# Antibody mutations against a Bacillota CBS domain protein

The target is a CBS domain-containing protein from an unclassified Bacillota bacterium, possibly one domain of a longer chain.

Target sequence: MSTAKDIMNKPAISVTEDHTLREVLEILAEQRFSGMPVVNAEGKVVGIISDTDIIRYSQQLNVVPLSNLSGWISPYAEISDMASMKKGFELLHETKVSEVMTRKVYSVQEDTSTSKIAQLMSRRNINRVPVIDSAGKLVGIVTRSDLIQCMTNE

The binder is an antibody Fv with heavy (HC) and light (LC) chains, each numbered sequentially.

Starting sequences: VH: EVQLVESGGGLVQPGGSLRLSCAASGFRIRLNFIHWVRQAPGKGLEWVASILTSGSSISYADSVKGRFTISADTSKNTAYLQMNSLRAEDTAVYYCARLYVVQDSSGFIHNRLDYWGQGTLVTVSS VL: DIQMTQSPSSLSASVGDRVTITCRASQSISKLLAWYQQKPGKAPKLLIYSATNLQSGVPSRFSGSRSGTDFTLTISSLQPEDFATYYCQQSYDTPFTFGQGTKVEIK

This is the structural model for those sequences.
């Protein structure tokens, strides 16, 4: 009955492939998102960037996370490694979204039914899906909260 | 502190052009939507256009499509409204505003025009 | 486009009165409705977003409610600074349309 177009959030916040992780972290912190779609210059969805992606990438750089990422030190850290940690933070902040993003994106069309969206979120264990048009351009986003609200209101 | 300052308004003849500027401070427009809203003298508010400054999401009101172009220069933290083929009915105070988008703890995505500039007057008259 | 029908177009009230302004959307807009206050010569000021959420710095005498596509702004006890024009606005889909406005005047 209801479709993605009926319940999706518009306009959707997104970033481009050439945004930096510093800019993504600012958006995620200020707007309290856990992730958002990545679009190319034509507005097509080419990925998703999430706090999970950033955490995973920061671990590859042996970077000590901030408060919500714990105050622990890498077991390989040394006193001389303060310069390496600073370089790791600088590299993280200068890194482009295209280098870190998840490229496998589960998107839906505007006419996709809410029941199919719920199945997708459950099957893939995801909390949000981009909504795309026939050209693959981002037109909205559906969250798990949007589905729950739709179900309670019929 | 978040501020938006419009400029570029003035008197122009029908068929003429103006470019309005919306200079932002206290936030980066590269990461936000900027909206233009106008108000004719003695009238209500009318939404005009919006941009997510990456250029990936641009929308116009039907009354201005084909005549107005919204754009941004992120290096100057400034949005623009290029107004061409101006008509008498385009006479208004033009405001720019930030659309603030935030997800709450339940997962719901809120949005609102939380900061507005002071406005700039555009008068289209012979 | 989503039409926002706001009523009344004007009202007269005294300090201390309870004032209610309504806005109806022409289709479902979820709870994505905002209320703005505007005084002459000034930019609009956000009061309520998402139908019921009070913007930071706005007095608690302002409140919003929703029933389906019907939205209400209530001022529980009108103060002298509340004489202004009020607008609803849907933020569900572009164009972000506004109601016609309600002028609240001193009686």
């Amino acid at each position: 009955m209801s479709t993605a177009k009926d319940i999706m959030n518009k306009p959707a916040i997104s970033v481009t492939e050439d945004h930096t992780l510093r800019e993504v972290l600012e958006i995620l912190a200020e707007q309290r998102f856990s992730g958002m779609p990545v679009v190319n210059a034509e507005g097509k969805v080419v990925g998703i960037i999430s706090d999970t992606d950033i955490i995973r990438y920061s671990q590859q750089l042996n970077v000590v996370p901030l408060s919500n990422l714990s105050g622990w030190i890498s077991p390989y850290a040394e006193i001389s490694d303060m310069a390496s940690m600073k370089k790791g933070f600088e590299l993280l902040h200068e890194t482009k979204v295209s280098e870190v993003m998840t490229r496998k994106v589960y998107s839906v069309q505007e006419d996709t039914s809410t029941s199919k969206i719920a199945q997708l979120m459950s099957r893939r264990n995801i909390n949000r899906v981009p909504v795309i048009d026939s050209a693959g351009k981002l037109v909205g986003i559906v969250t798990r909260s949007d589905l729950i609200q739709c179900m309670t209101n019929e | 502190e978040v501020q938006l300052v419009e400029s570029g308004g003035g008197l122009v003849q029908p068929g003429g052009s103006l470019r309005l500027s919306c200079a932002a401070s206290g936030f980066r427009i590269r990461l936000n939507f900027i909206h233009w809203v106008r108000q004719a003298p003695g009238k209500g508010l009318e939404w005009v256009a919006s941009i997510l400054t990456s250029g990936s999401s641009i929308s116009y009101a039907d009354s201005v499509k084909g005549r107005f172009t919204i754009s941004a220069d992120t290096s100057k933290n400034t949005a623009y409204l290029q107004m061409n083929s101006l008509r008498a009915e385009d006479t208004a105070v033009y405001y720019c505003a930030r659309l603030y988008v935030v997800q709450d703890s339940s997962g719901f995505i809120h949005n609102r025009l939380d900061y507005w500039g002071q406005g700039t007057l555009v008068t289209v008259s012979s | 486009d989503i039409q926002m029908t706001q009523s009344p177009s004007s009202l007269s009230a005294s300090v201390g009165d309870r004032v209610t302004i309504t806005c109806r959307a022409s289709q479902s807009i979820s709870k994505l409705l905002a209320w703005y206050q505007q005084k002459p010569g000034k930019a609009p000021k956000l009061l309520i977003y998402s139908a019921t959420n009070l913007q930071s710095g706005v007095p608690s005498r302002f409140s919003g409610s929703r029933s389906g596509t019907d939205f209400t702004l209530t001022i529980s006890s009108l103060q002298p600074e509340d004489f202004a024009t009020y607008y609803c606005q849907q933020s569900y889909d572009t164009p972000f349309t506004f109601g016609q406005g309600t002028k609240v005047e001193i009686k």

The starting site centers on a target loop containing Lys10, Pro11 and Ile13, a helix bearing Glu26, Glu30 and Gln31, and nearby Phe33. All structures and binding changes here are computer predictions, not laboratory measurements. Each trial is compared with the parent sequence, the best design so far, and only mutations from an improving trial carry forward.

## 1. HC R30Q and HC V101Q

Arg30 in CDR-H1 forms salt bridges with target Asp18 and Glu23, while Val101 in CDR-H3 rests against target Ile13. The pair gives a predicted loss, with no reliable placement of the antibody. Removing a charge and making a nonpolar contact polar could each contribute.

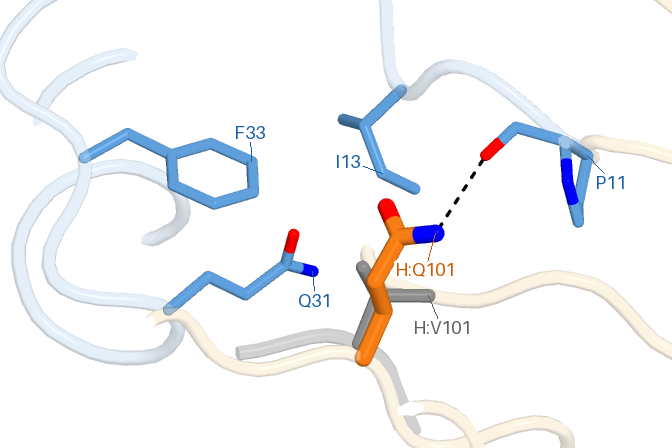
HC V101Q near target Pro11, Ile13, Gln31 and Phe33, with the old side chain gray, the new one orange and target residues blue. Here and below, any dashes link polar atoms that lie close in one sampled model; a bond that most other predictions lack is treated as absent in the text.

## 2. HC L31F and LC Y92G

HC Leu31 lies against target Glu23 and Ile27, and LC Tyr92 in CDR-L3 hydrogen bonds to the backbone of target Asp6. A large predicted loss follows, and the binding mode becomes uncertain. Phenylalanine may crowd the helix, or glycine may leave CDR-L3 without an anchor.

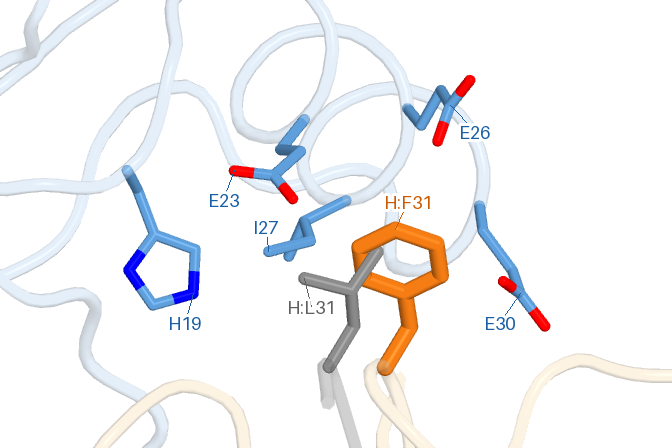
HC L31F beside target His19, Glu23, Glu26, Ile27 and Glu30.

## 3. HC N32Q

Asn32 in CDR-H1 only grazes target Gln31. Lengthening it is predicted to be severely damaging, leaving no dependable model of the complex. That faint contact does not explain the result, though space here may be tight.

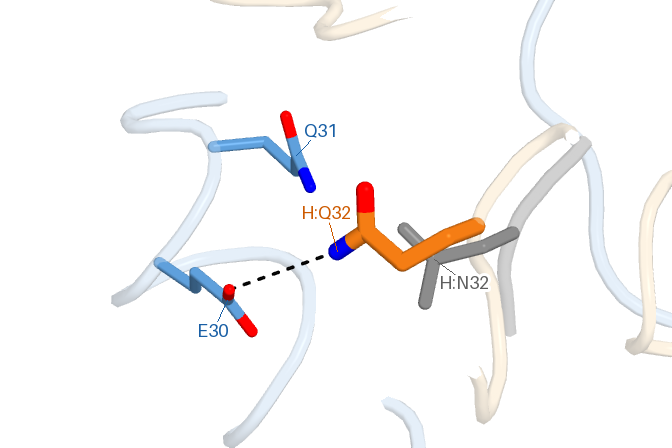
HC N32Q with target Glu30 and Gln31.

## 4. HC R28F

Arg28 in CDR-H1 makes a salt bridge with target Glu26. Phenylalanine brings a large predicted loss, and the antibody's position is unresolved. A neutral ring cannot pair with a carboxylate, so the missing charge is a likely cause.

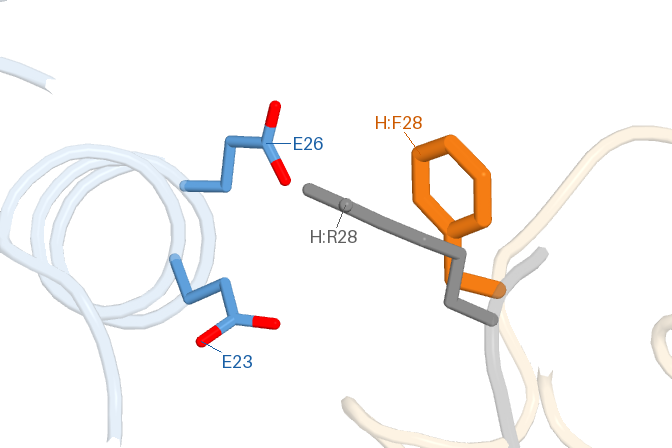
HC R28F with target Glu23 and Glu26.

## 5. HC S56R and LC D93N

HC Ser56 in CDR-H2 brushes target Val39 and Gly43, and LC Asp93 forms a salt bridge with target Lys10. The combination is predicted to be strongly damaging and yields no trustworthy arrangement. Asparagine gives up the charge pairing and arginine may be too bulky, but their effects cannot be separated.

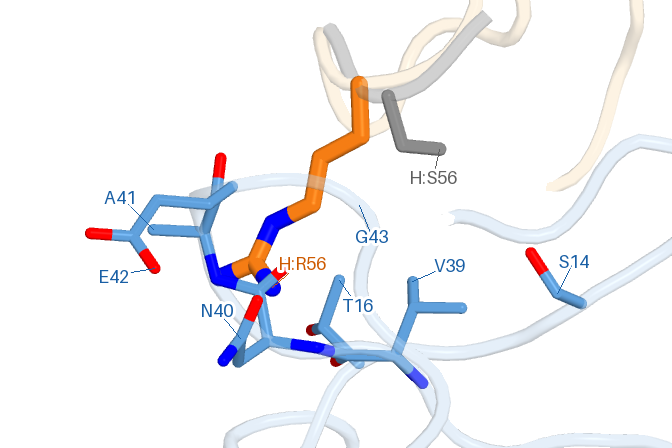
HC S56R, laid onto the parent's pose, near target Ser14, Thr16 and Val39 through Gly43.

## 6. HC L52F and HC I109T

Leu52 in CDR-H2 lightly meets target Ala12 and Ser14, while Ile109 in CDR-H3 sits against target Asn9 and Phe33. The result is a predicted loss with uncertain docking. Threonine offers the target's ring less nonpolar surface, although the added bulk at HC 52 could also matter.

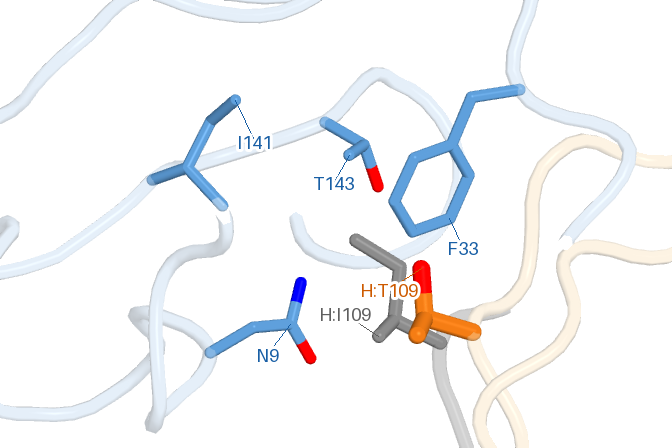
HC I109T among target Asn9, Phe33, Ile141 and Thr143.

## 7. HC V101I and HC V102T

In CDR-H3, Val101 contacts target Ile13, and Val102 contacts target Gln31 and Arg32. Together the mutations give a predicted gain and enter the parent sequence.

Ile101 reaches target Phe33 and makes a backbone hydrogen bond to target Gln31. Thr102 stays against Gln31, now joined by HC Tyr100, while HC Phe33 loses target Ile13. Isoleucine may fill the nonpolar patch better, and threonine may suit its polar neighbor, but neither is tested alone.

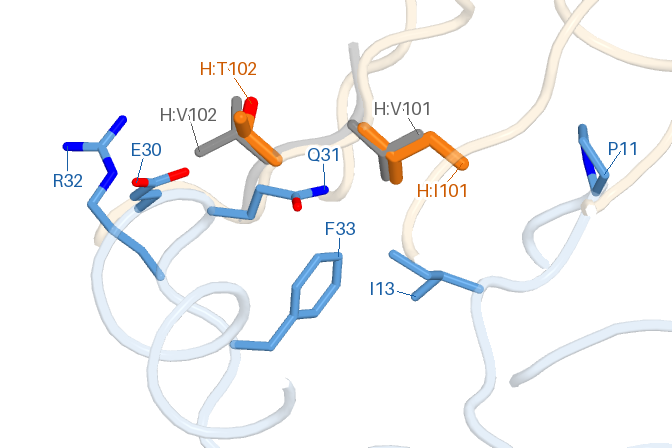
HC V101I and HC V102T with target Pro11, Ile13 and Glu30 through Phe33.

## 8. HC G55Q

Gly55 in CDR-H2 has no consistent contact with the target. Glutamine is predicted to be highly advantageous and joins the parent sequence.

It lies along target Ile13 and Ser14 and hydrogen bonds to the Ser14 backbone, probably giving CDR-H2 a foothold that glycine cannot. The antibody also shifts: HC Arg30 trades target Glu23 for Glu26, and HC Leu31 leaves Glu23 for target Glu30 and Gln31. Some of the gain may come from this reseating.

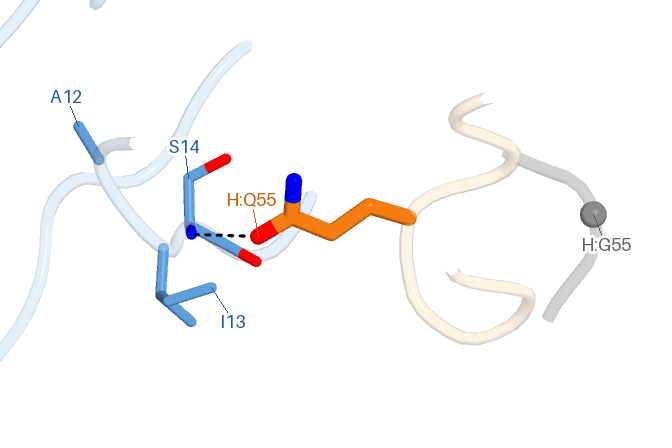
HC G55Q with target Ala12, Ile13 and Ser14, the old binder laid onto the new pose.

## 9. HC F33I and LC Y92F

HC Phe33 rests on target Pro11. LC Tyr92 now hydrogen bonds to the backbone of target Lys5, lies against target Met8 and Lys10, and bonds to Lys10 through its own backbone. This pair produces a large predicted loss.

Ile33 keeps Pro11, but Phe92 only skims target Asp6 and Lys10. The antibody moves, returning HC Arg30 to target Glu23. Loss of the tyrosine hydroxyl is a plausible cause, though the HC mutation may share responsibility.

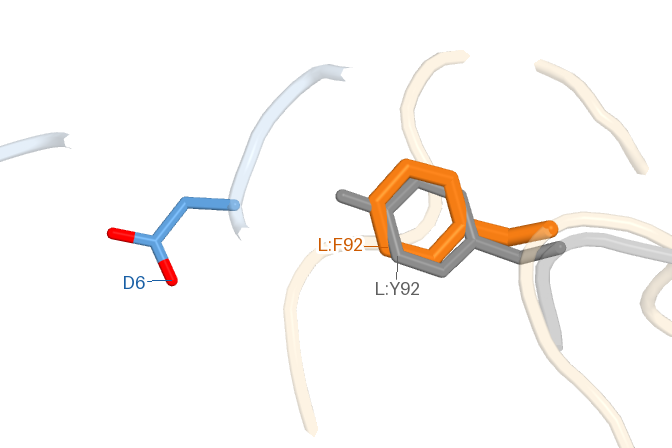
LC Y92F near target Asp6, the old binder laid onto the new pose.

## 10. HC I101S

In the current parent sequence, Ile101 nestles against target Pro11 and Ile13. Serine is predicted to be severely damaging, and no convincing complex emerges. A small polar side chain probably leaves this hydrophobic patch uncovered.

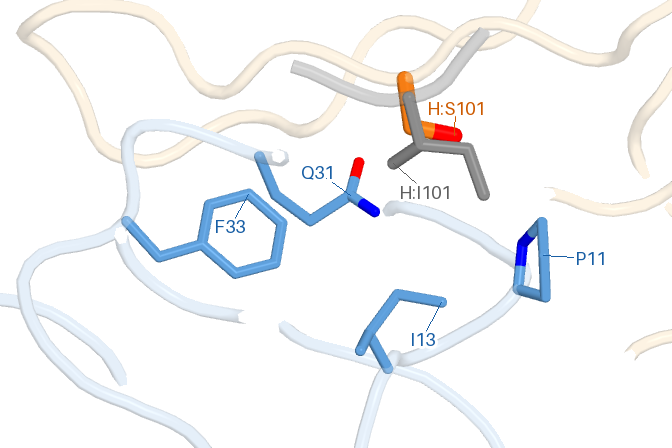
HC I101S, laid onto the parent's pose, with target Pro11, Ile13, Gln31 and Phe33.

## 11. HC F108H and LC L32N

HC Phe108 in CDR-H3 leans on helical target residues Ser145 and Gln149, and LC Leu32 in CDR-L1 lies against target Lys10. These mutations bring a predicted loss.

His108 keeps both neighbors and adds a hydrogen bond to Gln149, whereas Asn32 merely grazes target Met8. LC Ser28 and Ser30 lose target Asp6 and Ile7, and HC Gly107 loses target Thr143. The new bond apparently cannot offset this wider loosening.

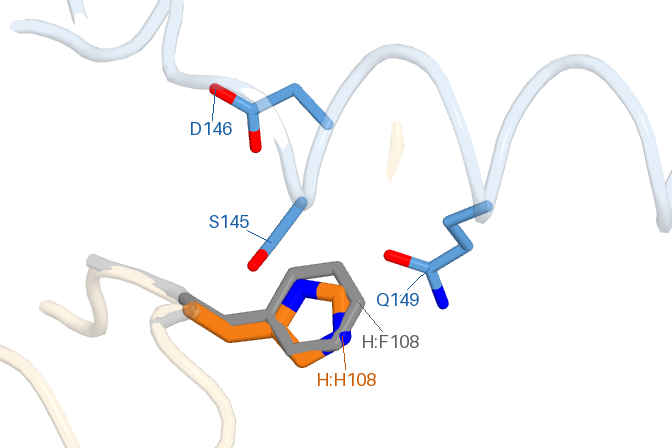
HC F108H with target Ser145, Asp146 and Gln149.

## 12. HC F27Y and LC Y92E

HC Phe27 in CDR-H1 sits at the fringe of target Glu30, while LC Tyr92 holds target Lys5, Met8 and Lys10. The outcome is a large predicted loss.

Tyr27 finds no lasting partner, and Glu92 makes only glancing contact with target Asp6, Met8 and Lys10. HC Ser54 also loses its bond to target His19. Glutamate seems unable to replace tyrosine's ring and hydroxyl, although it is not tested alone.

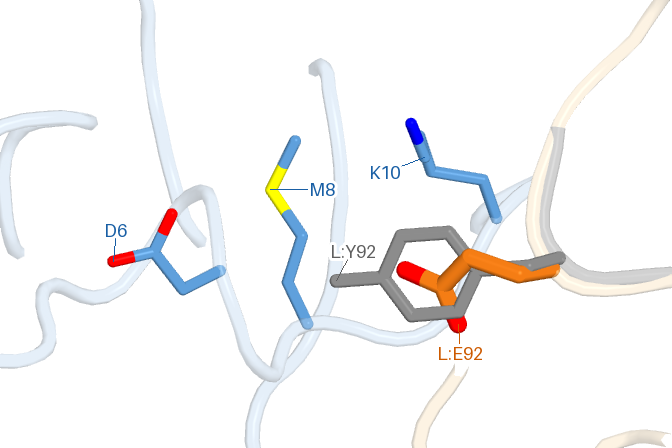
LC Y92E with target Asp6, Met8 and Lys10, the old binder laid onto the new pose.

## 13. HC I101A

Ile101 again starts against target Pro11 and Ile13. Alanine causes a large predicted loss, with no settled binding mode. Since alanine is nonpolar and fares poorly like serine, this position probably needs bulk as well as hydrophobicity.

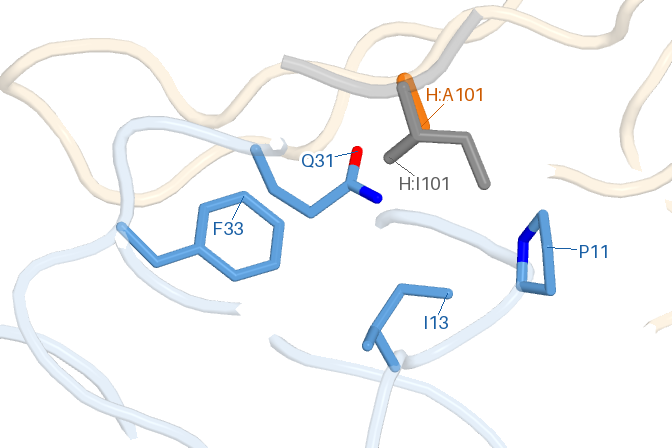
HC I101A, laid onto the parent's pose, with target Pro11, Ile13, Gln31 and Phe33.

## 14. HC S54N and HC G107Q

Ser54 in CDR-H2 and Gly107 in CDR-H3 make backbone hydrogen bonds to target His19 and Thr143, respectively. Replacing both is predicted to be strongly damaging.

Asn54 instead touches target Thr16, and Gln107 bonds to target Arg128. The antibody shifts, and HC Arg30 and Leu31 release target Glu26. Larger side chains may prevent the close approach those backbone bonds need.

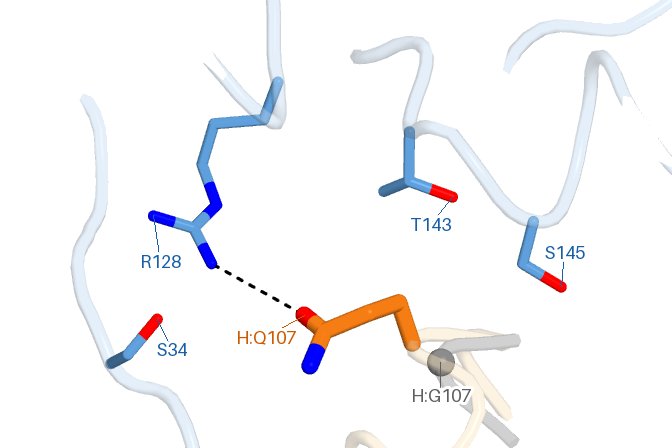
HC G107Q with target Ser34, Arg128, Thr143 and Ser145.

## 15. HC L99F and LC L33F

HC Leu99 in CDR-H3 contacts target Pro11, while LC Leu33 in CDR-L1 has no steady partner on the target. The pair is predicted to be advantageous and is kept.

Phe99 remains against Pro11, and LC Phe33 stays out of the interface. The contacts do not explain the gain, though aromatic rings often stack well on proline.

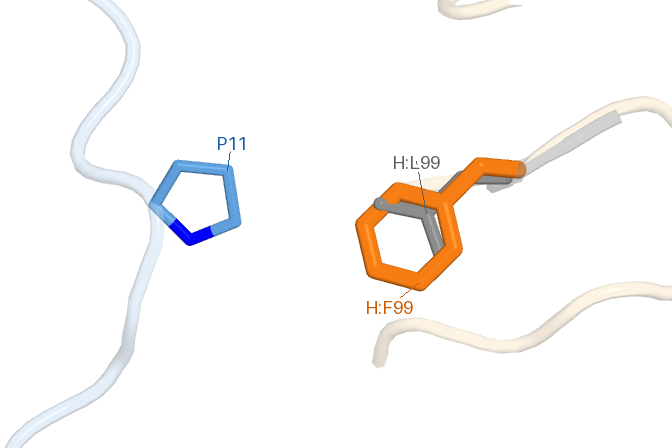
HC L99F with target Pro11.

## The resulting design

The best design comes from trial 15 and carries HC G55Q, L99F, V101I and V102T plus LC L33F. It shows a large predicted gain over the start, with a confidently modelled interface.

Final sequences: VH: EVQLVESGGGLVQPGGSLRLSCAASGFRIRLNFIHWVRQAPGKGLEWVASILTSQSSISYADSVKGRFTISADTSKNTAYLQMNSLRAEDTAVYYCARFYITQDSSGFIHNRLDYWGQGTLVTVSS VL: DIQMTQSPSSLSASVGDRVTITCRASQSISKLFAWYQQKPGKAPKLLIYSATNLQSGVPSRFSGSRSGTDFTLTISSLQPEDFATYYCQQSYDTPFTFGQGTKVEIK

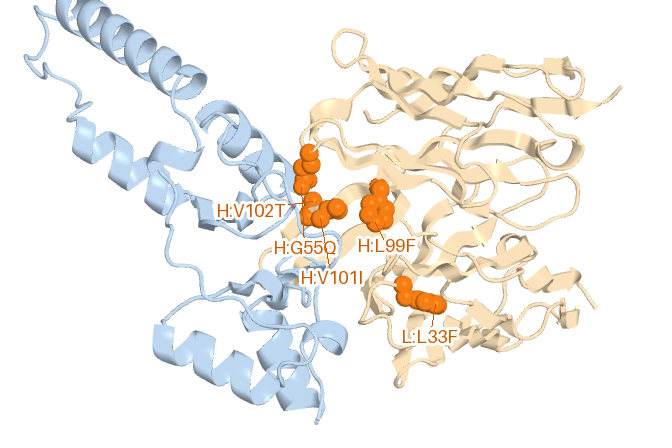
The final complex, with the target pale blue, the binder pale orange and side chains that differ from the start as orange spheres.

## What the target wants from a binder

The predictions favor nonpolar coverage of target Pro11, Ile13 and Phe33, supplied by isoleucine at HC 101 and 109 and aromatic rings at HC 33 and 99. Glutamine at HC 55, which bonds to target Ser14, is the clearest single improvement.

Around this core, they favor arginine at HC 28 and 30 facing target Glu26, and asparagine at HC 32. Target Lys10 is met by LC Leu32, Tyr92 and Asp93, and small residues at HC 54 and 107 appear to suit backbone bonding. Support for many of these positions comes only from paired mutations.

The predictions argue against shrinking HC 101, lengthening HC 32, removing salt-bridge charges or replacing LC Tyr92. An added hydrogen bond is not expected to help when surrounding contacts are lost.